User: The target is a helix-turn-helix protein from Cytophagales: MPFRLWLVFLQGISLLELMEDKEIITAYGKLLKEYRERLNLSQEALADLIDSHPTHISRLENGHKQPTLVTIFKLAAALDLKPEGYIKAISESLRKE

The starting design is a 70-residue minibinder: SSTRIKYGLALLAAFSLIDDPEVRKKITKAIELAEKSDDDDDDDDDLPPEVQKAAEEALEAAKKVFAKLA

The two are predicted to dock like this:
């Protein structure tokens, strides 16, 4: 494990602890949509991969629902989300706020 | 109040970056406990106390691994 990745992880965790829940939920949904679209998946296709419904994916992407711990892990597996990427992207999207 | 999304993202990052089997076991335990209370439409910001405790223990173990590598 490169030392710099560990520092980014620790800094990312600290930043998340300081952020408002609504800000994190909104940023997560936006990144979820970006990753889904990069893989050319419809909301229905992604929902099928995690045994859910396309309205659930839509609500997550629009920031209308907070994902559960289990949903976060299922989506990460389905989209191959890498922590160094999404933690950095979330923190950057919210640094102006 | 602490929220599920903060714990979920932190646990996912630790699970992805740490190979330590005891840390990964603690994370898996927290997810298993969460699965028992999980549903599709949950607006509650708080984790059940037992899930929150398991998540905090996993993250503390992860932080100790990082401290040894520093």
């Amino acid at each position: 494990m490169p030392f710099r990745l560990w520092l980014v992880f620790l800094q990312g965790i600290s930043l998340l602890e300081l952020m408002e829940d609504k800000e994190i939920i909104t940023a997560y949904g936006k990144l979820l949509k970006e990753y889904r679209e990069r893989l050319n998946l419809s909301q229905e296709a992604l929902a099928d991969l995690i045994d859910s419904h396309p309205t659930h994916i839509s609500r997550l992407e629009n920031g209308h629902k907070q994902p559960t711990l289990v949903t976060i892990f299922k989506l990460a597996a389905a989209l191959d989300l890498k922590p160094e990427g999404y933690i950095k992207a979330i923190s950057e999207s919210l640094r102006k706020e | 109040s602490s929220t599920r999304i903060k714990y979920g993202l932190a646990l996912l990052a630790a699970f992805s970056l740490i190979d330590d089997p005891e840390v990964r076991k603690k994370i898996t335990k927290a997810i298993e406990l969460a699965e028992k209370s999980d549903d599709d439409d949950d607006d509650d910001d708080d984790l059940p106390p037992e899930v929150q405790k398991a998540a905090e223990e996993a993250l503390e173990a992860a932080k100790k691994v990082f401290a040894k590598l520093a």

Where does it sit?

Reply: Its first helix lies along a hydrophobic surface that includes target F9, L16, I24, Y28, I72 and F73. Its second helix covers target L69 and F73, its third reaches target W6, and its acidic loop runs past target K65 and Q66. All structures and outcomes here are computed, and none is confirmed by experiment.

User: With that design as the template, what does A10D+I31W do?

Reply: Binder A10 grazes target F9 and I13, while I31 rests on target L69 and F73. Computed binding goes down in this trial. D10 meets target I13, and W31 trades target L69 for V70. Either charge beside a nonpolar patch or excess bulk could be responsible.

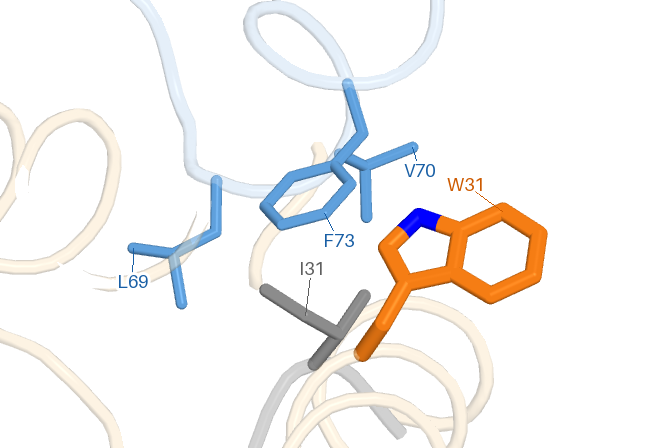
I31W near target L69, V70 and F73, with the old side chain gray, the new one orange and target residues blue. Throughout, dashed lines are the polar contacts of just the one model drawn; the discussion ignores those that don't recur across predictions.

User: What about E35L?

Reply: E35, in the binder's second helix, just reaches target V70. The mutation is predicted to be harmful. Leucine sits more fully against V70, so the contacts do not explain the loss.

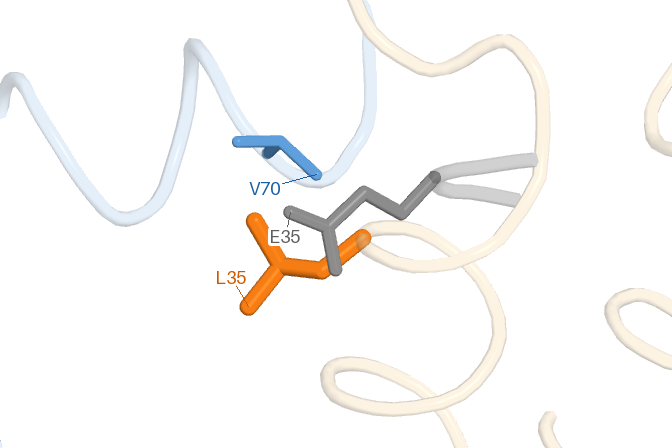
E35L beside target V70.

User: And G8F+I31M?

Reply: Binder G8, in the first helix, lightly touches target L69, I72 and F73, and I31 leans on target L69 and F73. The variant is far less likely to bind, by the model, and has no reliable placement. A ring may not fit where glycine sits, though I31M could contribute.

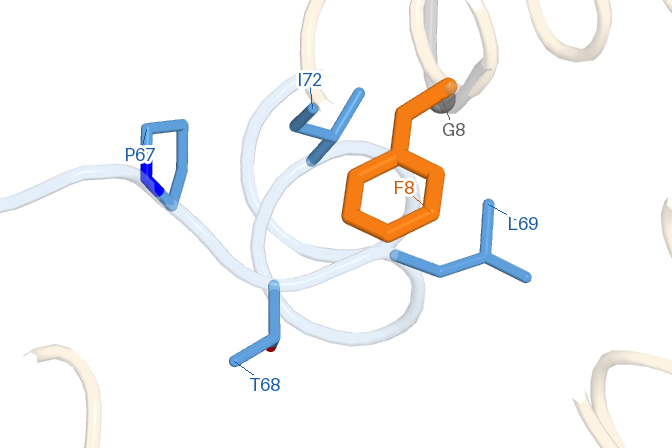
G8F among target P67, T68, L69 and I72.

User: How does D43L fare?

Reply: D43, in the binder's loop, forms a salt bridge with target K65. The mutation is predicted to be neutral, and the template stays. Leucine only brushes target Q66, but new hydrogen bonds elsewhere, including binder D41 to target H56, may compensate.

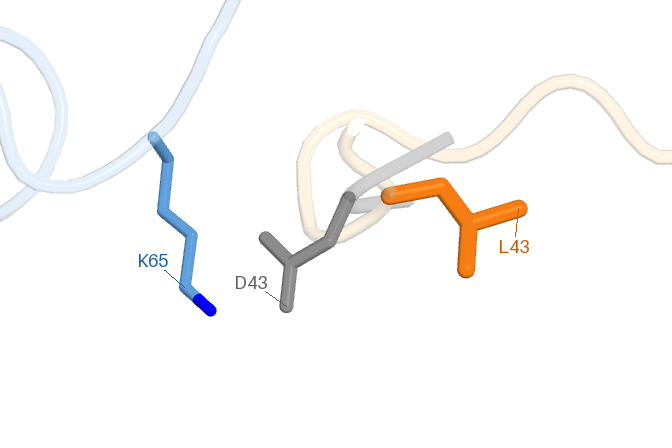
D43L beside target K65.

User: What happens with D40P+D45P?

Reply: In the same loop, D40 has no lasting target contact and D45 hydrogen-bonds to target Q66. Computed binding goes up, and this becomes the template. Both prolines touch the target only lightly, while binder D41 gains a backbone hydrogen bond with target K65. A stiffer or less charged loop may help, but neither mutation can be credited alone.

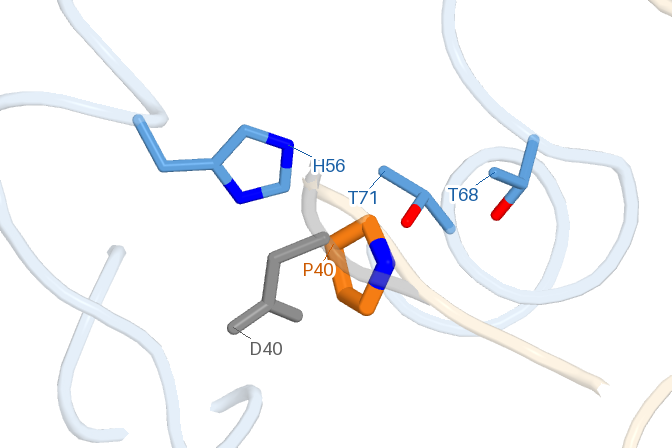
D40P near target H56, T68 and T71.

User: What about I5A+K6E+A14M?

Reply: Binder I5 nestles among target I24, I25, Y28, Q66 and P67. K6 touches target I24 and hydrogen-bonds to the target M19 backbone, and A14 meets target F9. The combination is predicted to be strongly deleterious, leaving no dependable pose. Lost packing or a negative charge near target D21 are plausible causes, as is crowding by methionine.

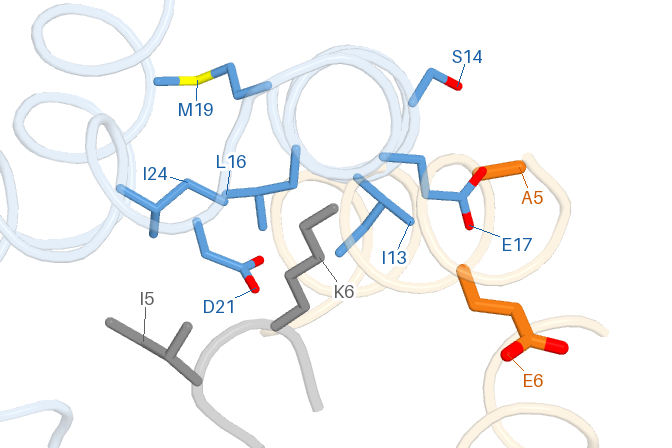
I5A and K6E, laid onto the template's pose, near target L16, M19, D21 and I24.

User: And I5T+A10G?

Reply: Binder I5 occupies that same pocket, and A10 skims target F9 and I13. This pair is expected to reduce affinity. T5 adds a hydrogen bond to target Q66 but loses target I24, I25 and Y28, while G10 keeps its faint contacts. The bond may not repay the lost packing, and glycine may also loosen the helix.

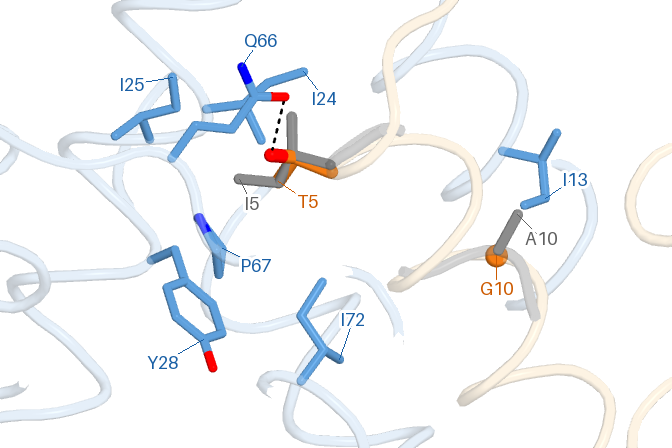
I5T and A10G with target I13, I24, I25, Y28 and Q66.

User: How about I5A+I27F?

Reply: Binder I5 again sits against target I24, I25 and Y28, and I27, in the second helix, touches target F73. Computed binding goes down sharply, and the binder's position becomes uncertain. Every trial that shrinks I5 has fared worse, which suggests its pocket needs filling. None isolates that change, however, and F27 could also crowd target F73.

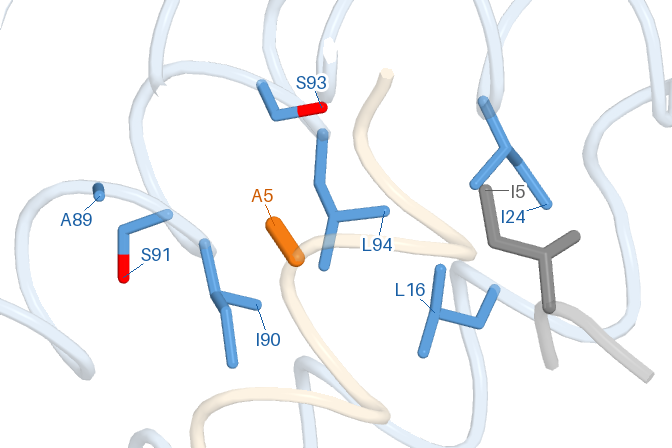
I5A, laid onto the template's pose, with target L16, I24, I90 and L94.

User: What does L17Q do?

Reply: L17 ends the binder's first helix, against target M1, L5, F9 and I87. Computed binding is about unchanged, so the template keeps leucine. Glutamine retains only target L5, suggesting that the other contacts contribute little.

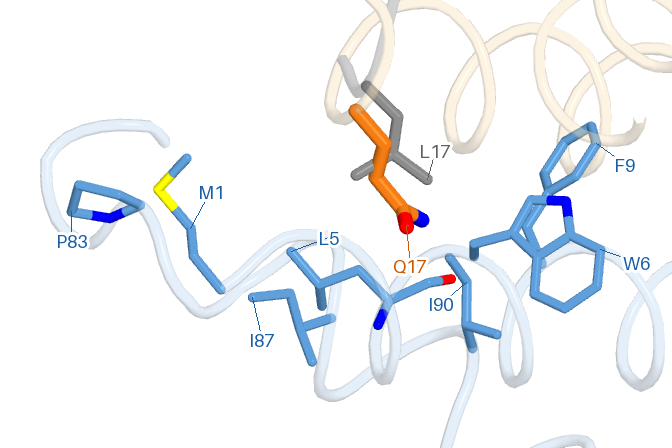
L17Q near target M1, L5, F9 and I87.

User: And L9Q?

Reply: Binder L9, midway along the first helix, lies against target L16 and Y28. The mutation is predicted to be very harmful, and the model cannot place the variant with confidence. The likely reason is that a polar amide gives up water in this hydrophobic site without finding suitable hydrogen-bond partners.

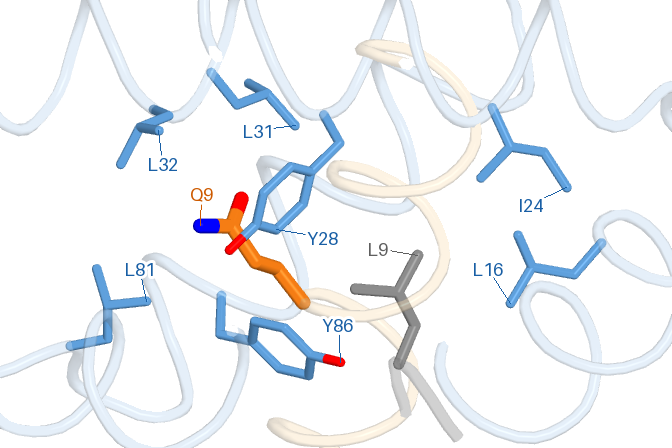
L9Q, laid onto the template's pose, near target L16, I24 and Y28.

User: What about A13L?

Reply: Binder A13, a helical turn further on, touches target F9 and makes a backbone hydrogen bond with target Y86. The mutation is expected to enhance affinity and joins the template. Leucine keeps both contacts and extends to target G12, P83 and I87, probably filling nonpolar space that alanine leaves open.

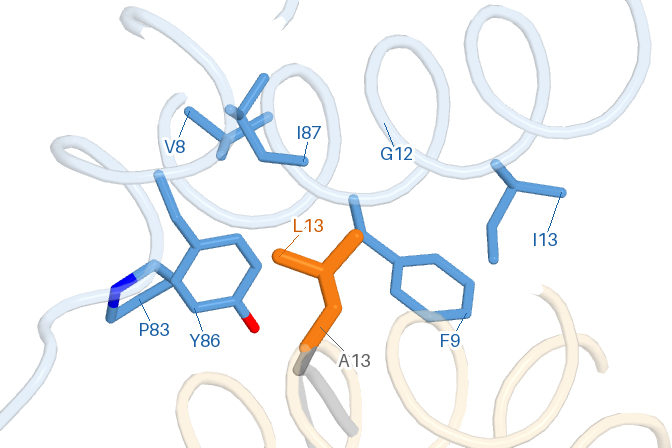
A13L among target F9, G12, P83, Y86 and I87.

User: How does T3N+D38Y fare?

Reply: Binder T3, just before the first helix, rests against target D21 and hydrogen-bonds to it. D38, in the acidic loop, hydrogen-bonds to target T68 and touches target V70. The variant is much less likely to bind, by the model. N3 only grazes target D21 and Q66, and Y38 leans on target T68 without a hydrogen bond. The loop's contacts also shift, with binder D43 replacing D41 as the backbone partner of target K65. The lost hydrogen bonds are a plausible cause, but the two mutations' shares are unknown.

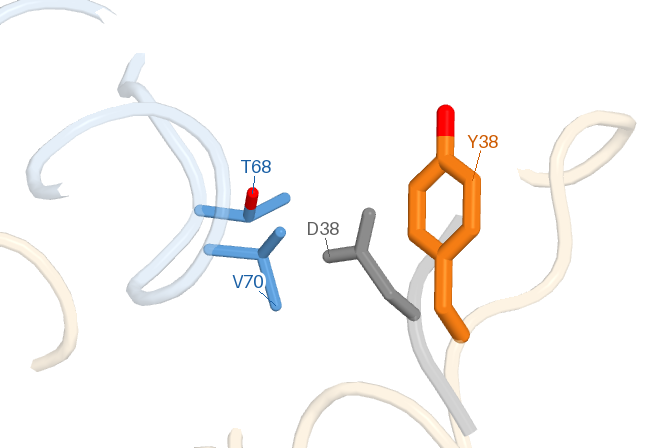
D38Y beside target T68 and V70.

User: What happens with I31V?

Reply: Binder I31 covers target L69 and F73. The mutation is predicted to be neutral, and the template is unchanged. Valine reaches both residues too, so a slightly smaller branched side chain appears sufficient.

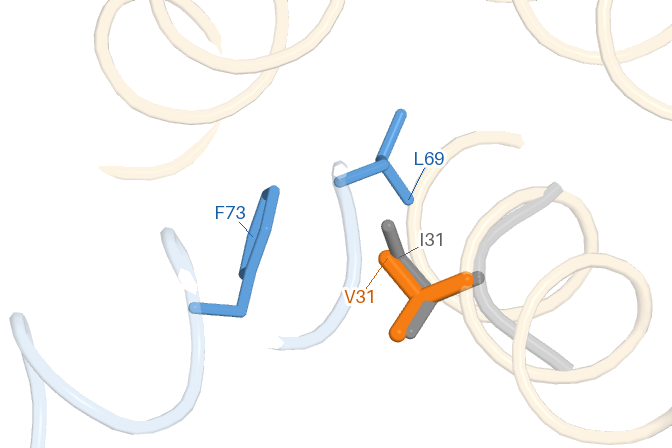
I31V against target L69 and F73.

User: And A10M+I31V+F66M?

Reply: Binder A10 now brushes target I13 and L16, and I31 rests on target L69 and F73. F66, in the binder's third helix, meets target W6 and F9. The combination is predicted to be beneficial, and all three mutations enter the template. M10 settles against target I13 and L16, V31 keeps its partners, and M66 adds target L5. Since I31V alone is neutral, the gain probably comes from fuller packing by one or both methionines.

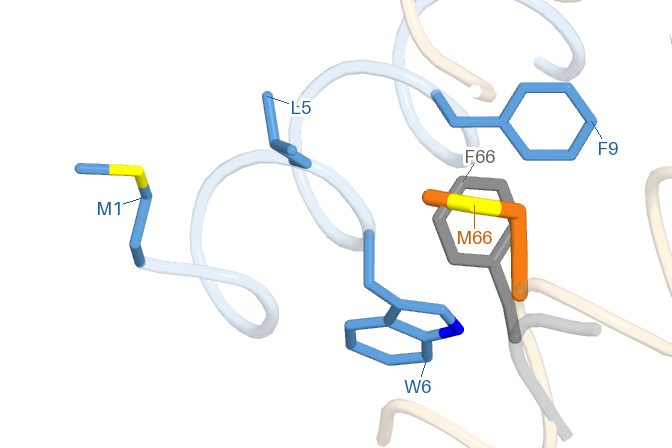
F66M near target L5, W6 and F9.

User: What does D38M+D39V do?

Reply: Binder D38 hydrogen-bonds to target T68 and touches target V70, while D39 just reaches T68. Computed binding goes down. M38 keeps only faint contact with those two residues, V39 has no stable partner, and binder D41 loses its backbone bond with target K65. Both trials that replace D38 lose its hydrogen bond and fare worse, suggesting it matters, though each carries a second mutation.

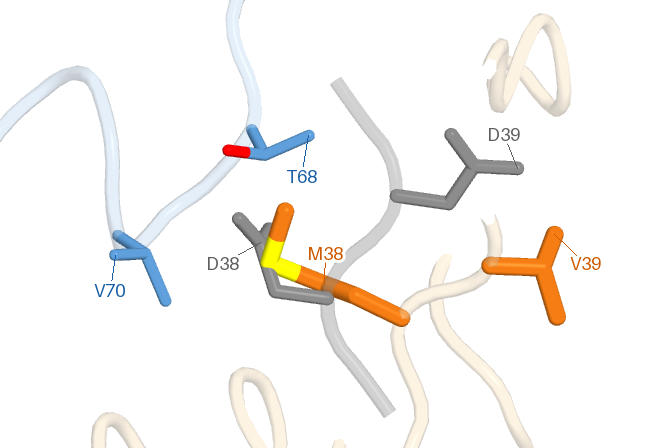
D38M and D39V beside target T68 and V70.

User: How about L12V?

Reply: Binder L12, in the first helix, sits among target I72, F73, A76 and Y86. The mutation is predicted to be deleterious. Valine keeps the other partners but loses I72, so it is probably too short. Its branching near the backbone also suits a helix less well.

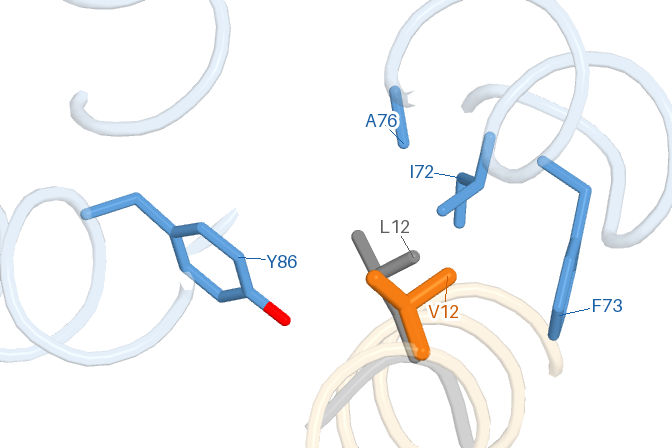
L12V among target I72, F73, A76 and Y86.

User: Which design is best overall?

Reply: The one carrying A10M+A13L+I31V+D40P+D45P+F66M, which is predicted to bind far better than the start and has a confidently modelled interface: SSTRIKYGLMLLLAFSLIDDPEVRKKITKAVELAEKSDDPDDDDPDLPPEVQKAAEEALEAAKKVMAKLA

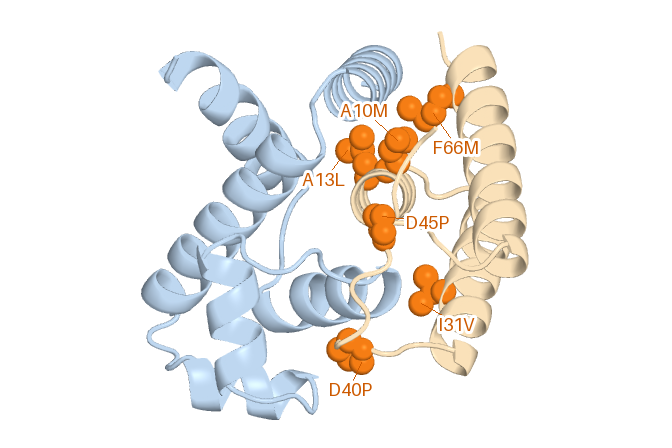
The final complex, with the target pale blue, the binder pale orange and side chains that differ from the start as orange spheres.

User: What does this target want from a binder?

Reply: The predictions favor a first helix with sizeable aliphatic side chains facing the target. Single mutations give the clearest evidence, supporting leucine at binder position 9 against target L16 and Y28, at 12 against target I72 and F73, and at 13 against target F9 and I87. Combined mutations suggest keeping binder I5 in the pocket of target I24, I25 and Y28, with methionine at binder positions 10 and 66. Either isoleucine or valine at 31 covers target L69 and F73.

Around that core, the favored designs keep hydrogen bonds from binder T3, K6 and D38 to target D21, the M19 backbone and T68, and carry the proline pair at 40 and 45. Binder positions 17 and 43 tolerate the substitutions tried.

The predictions argue against glutamine at binder position 9, a shorter side chain at 12 and leucine at 35. Less certainly, they disfavor shrinking I5, negative charge at 6 or 10, and aromatic bulk at 8, 27 or 31.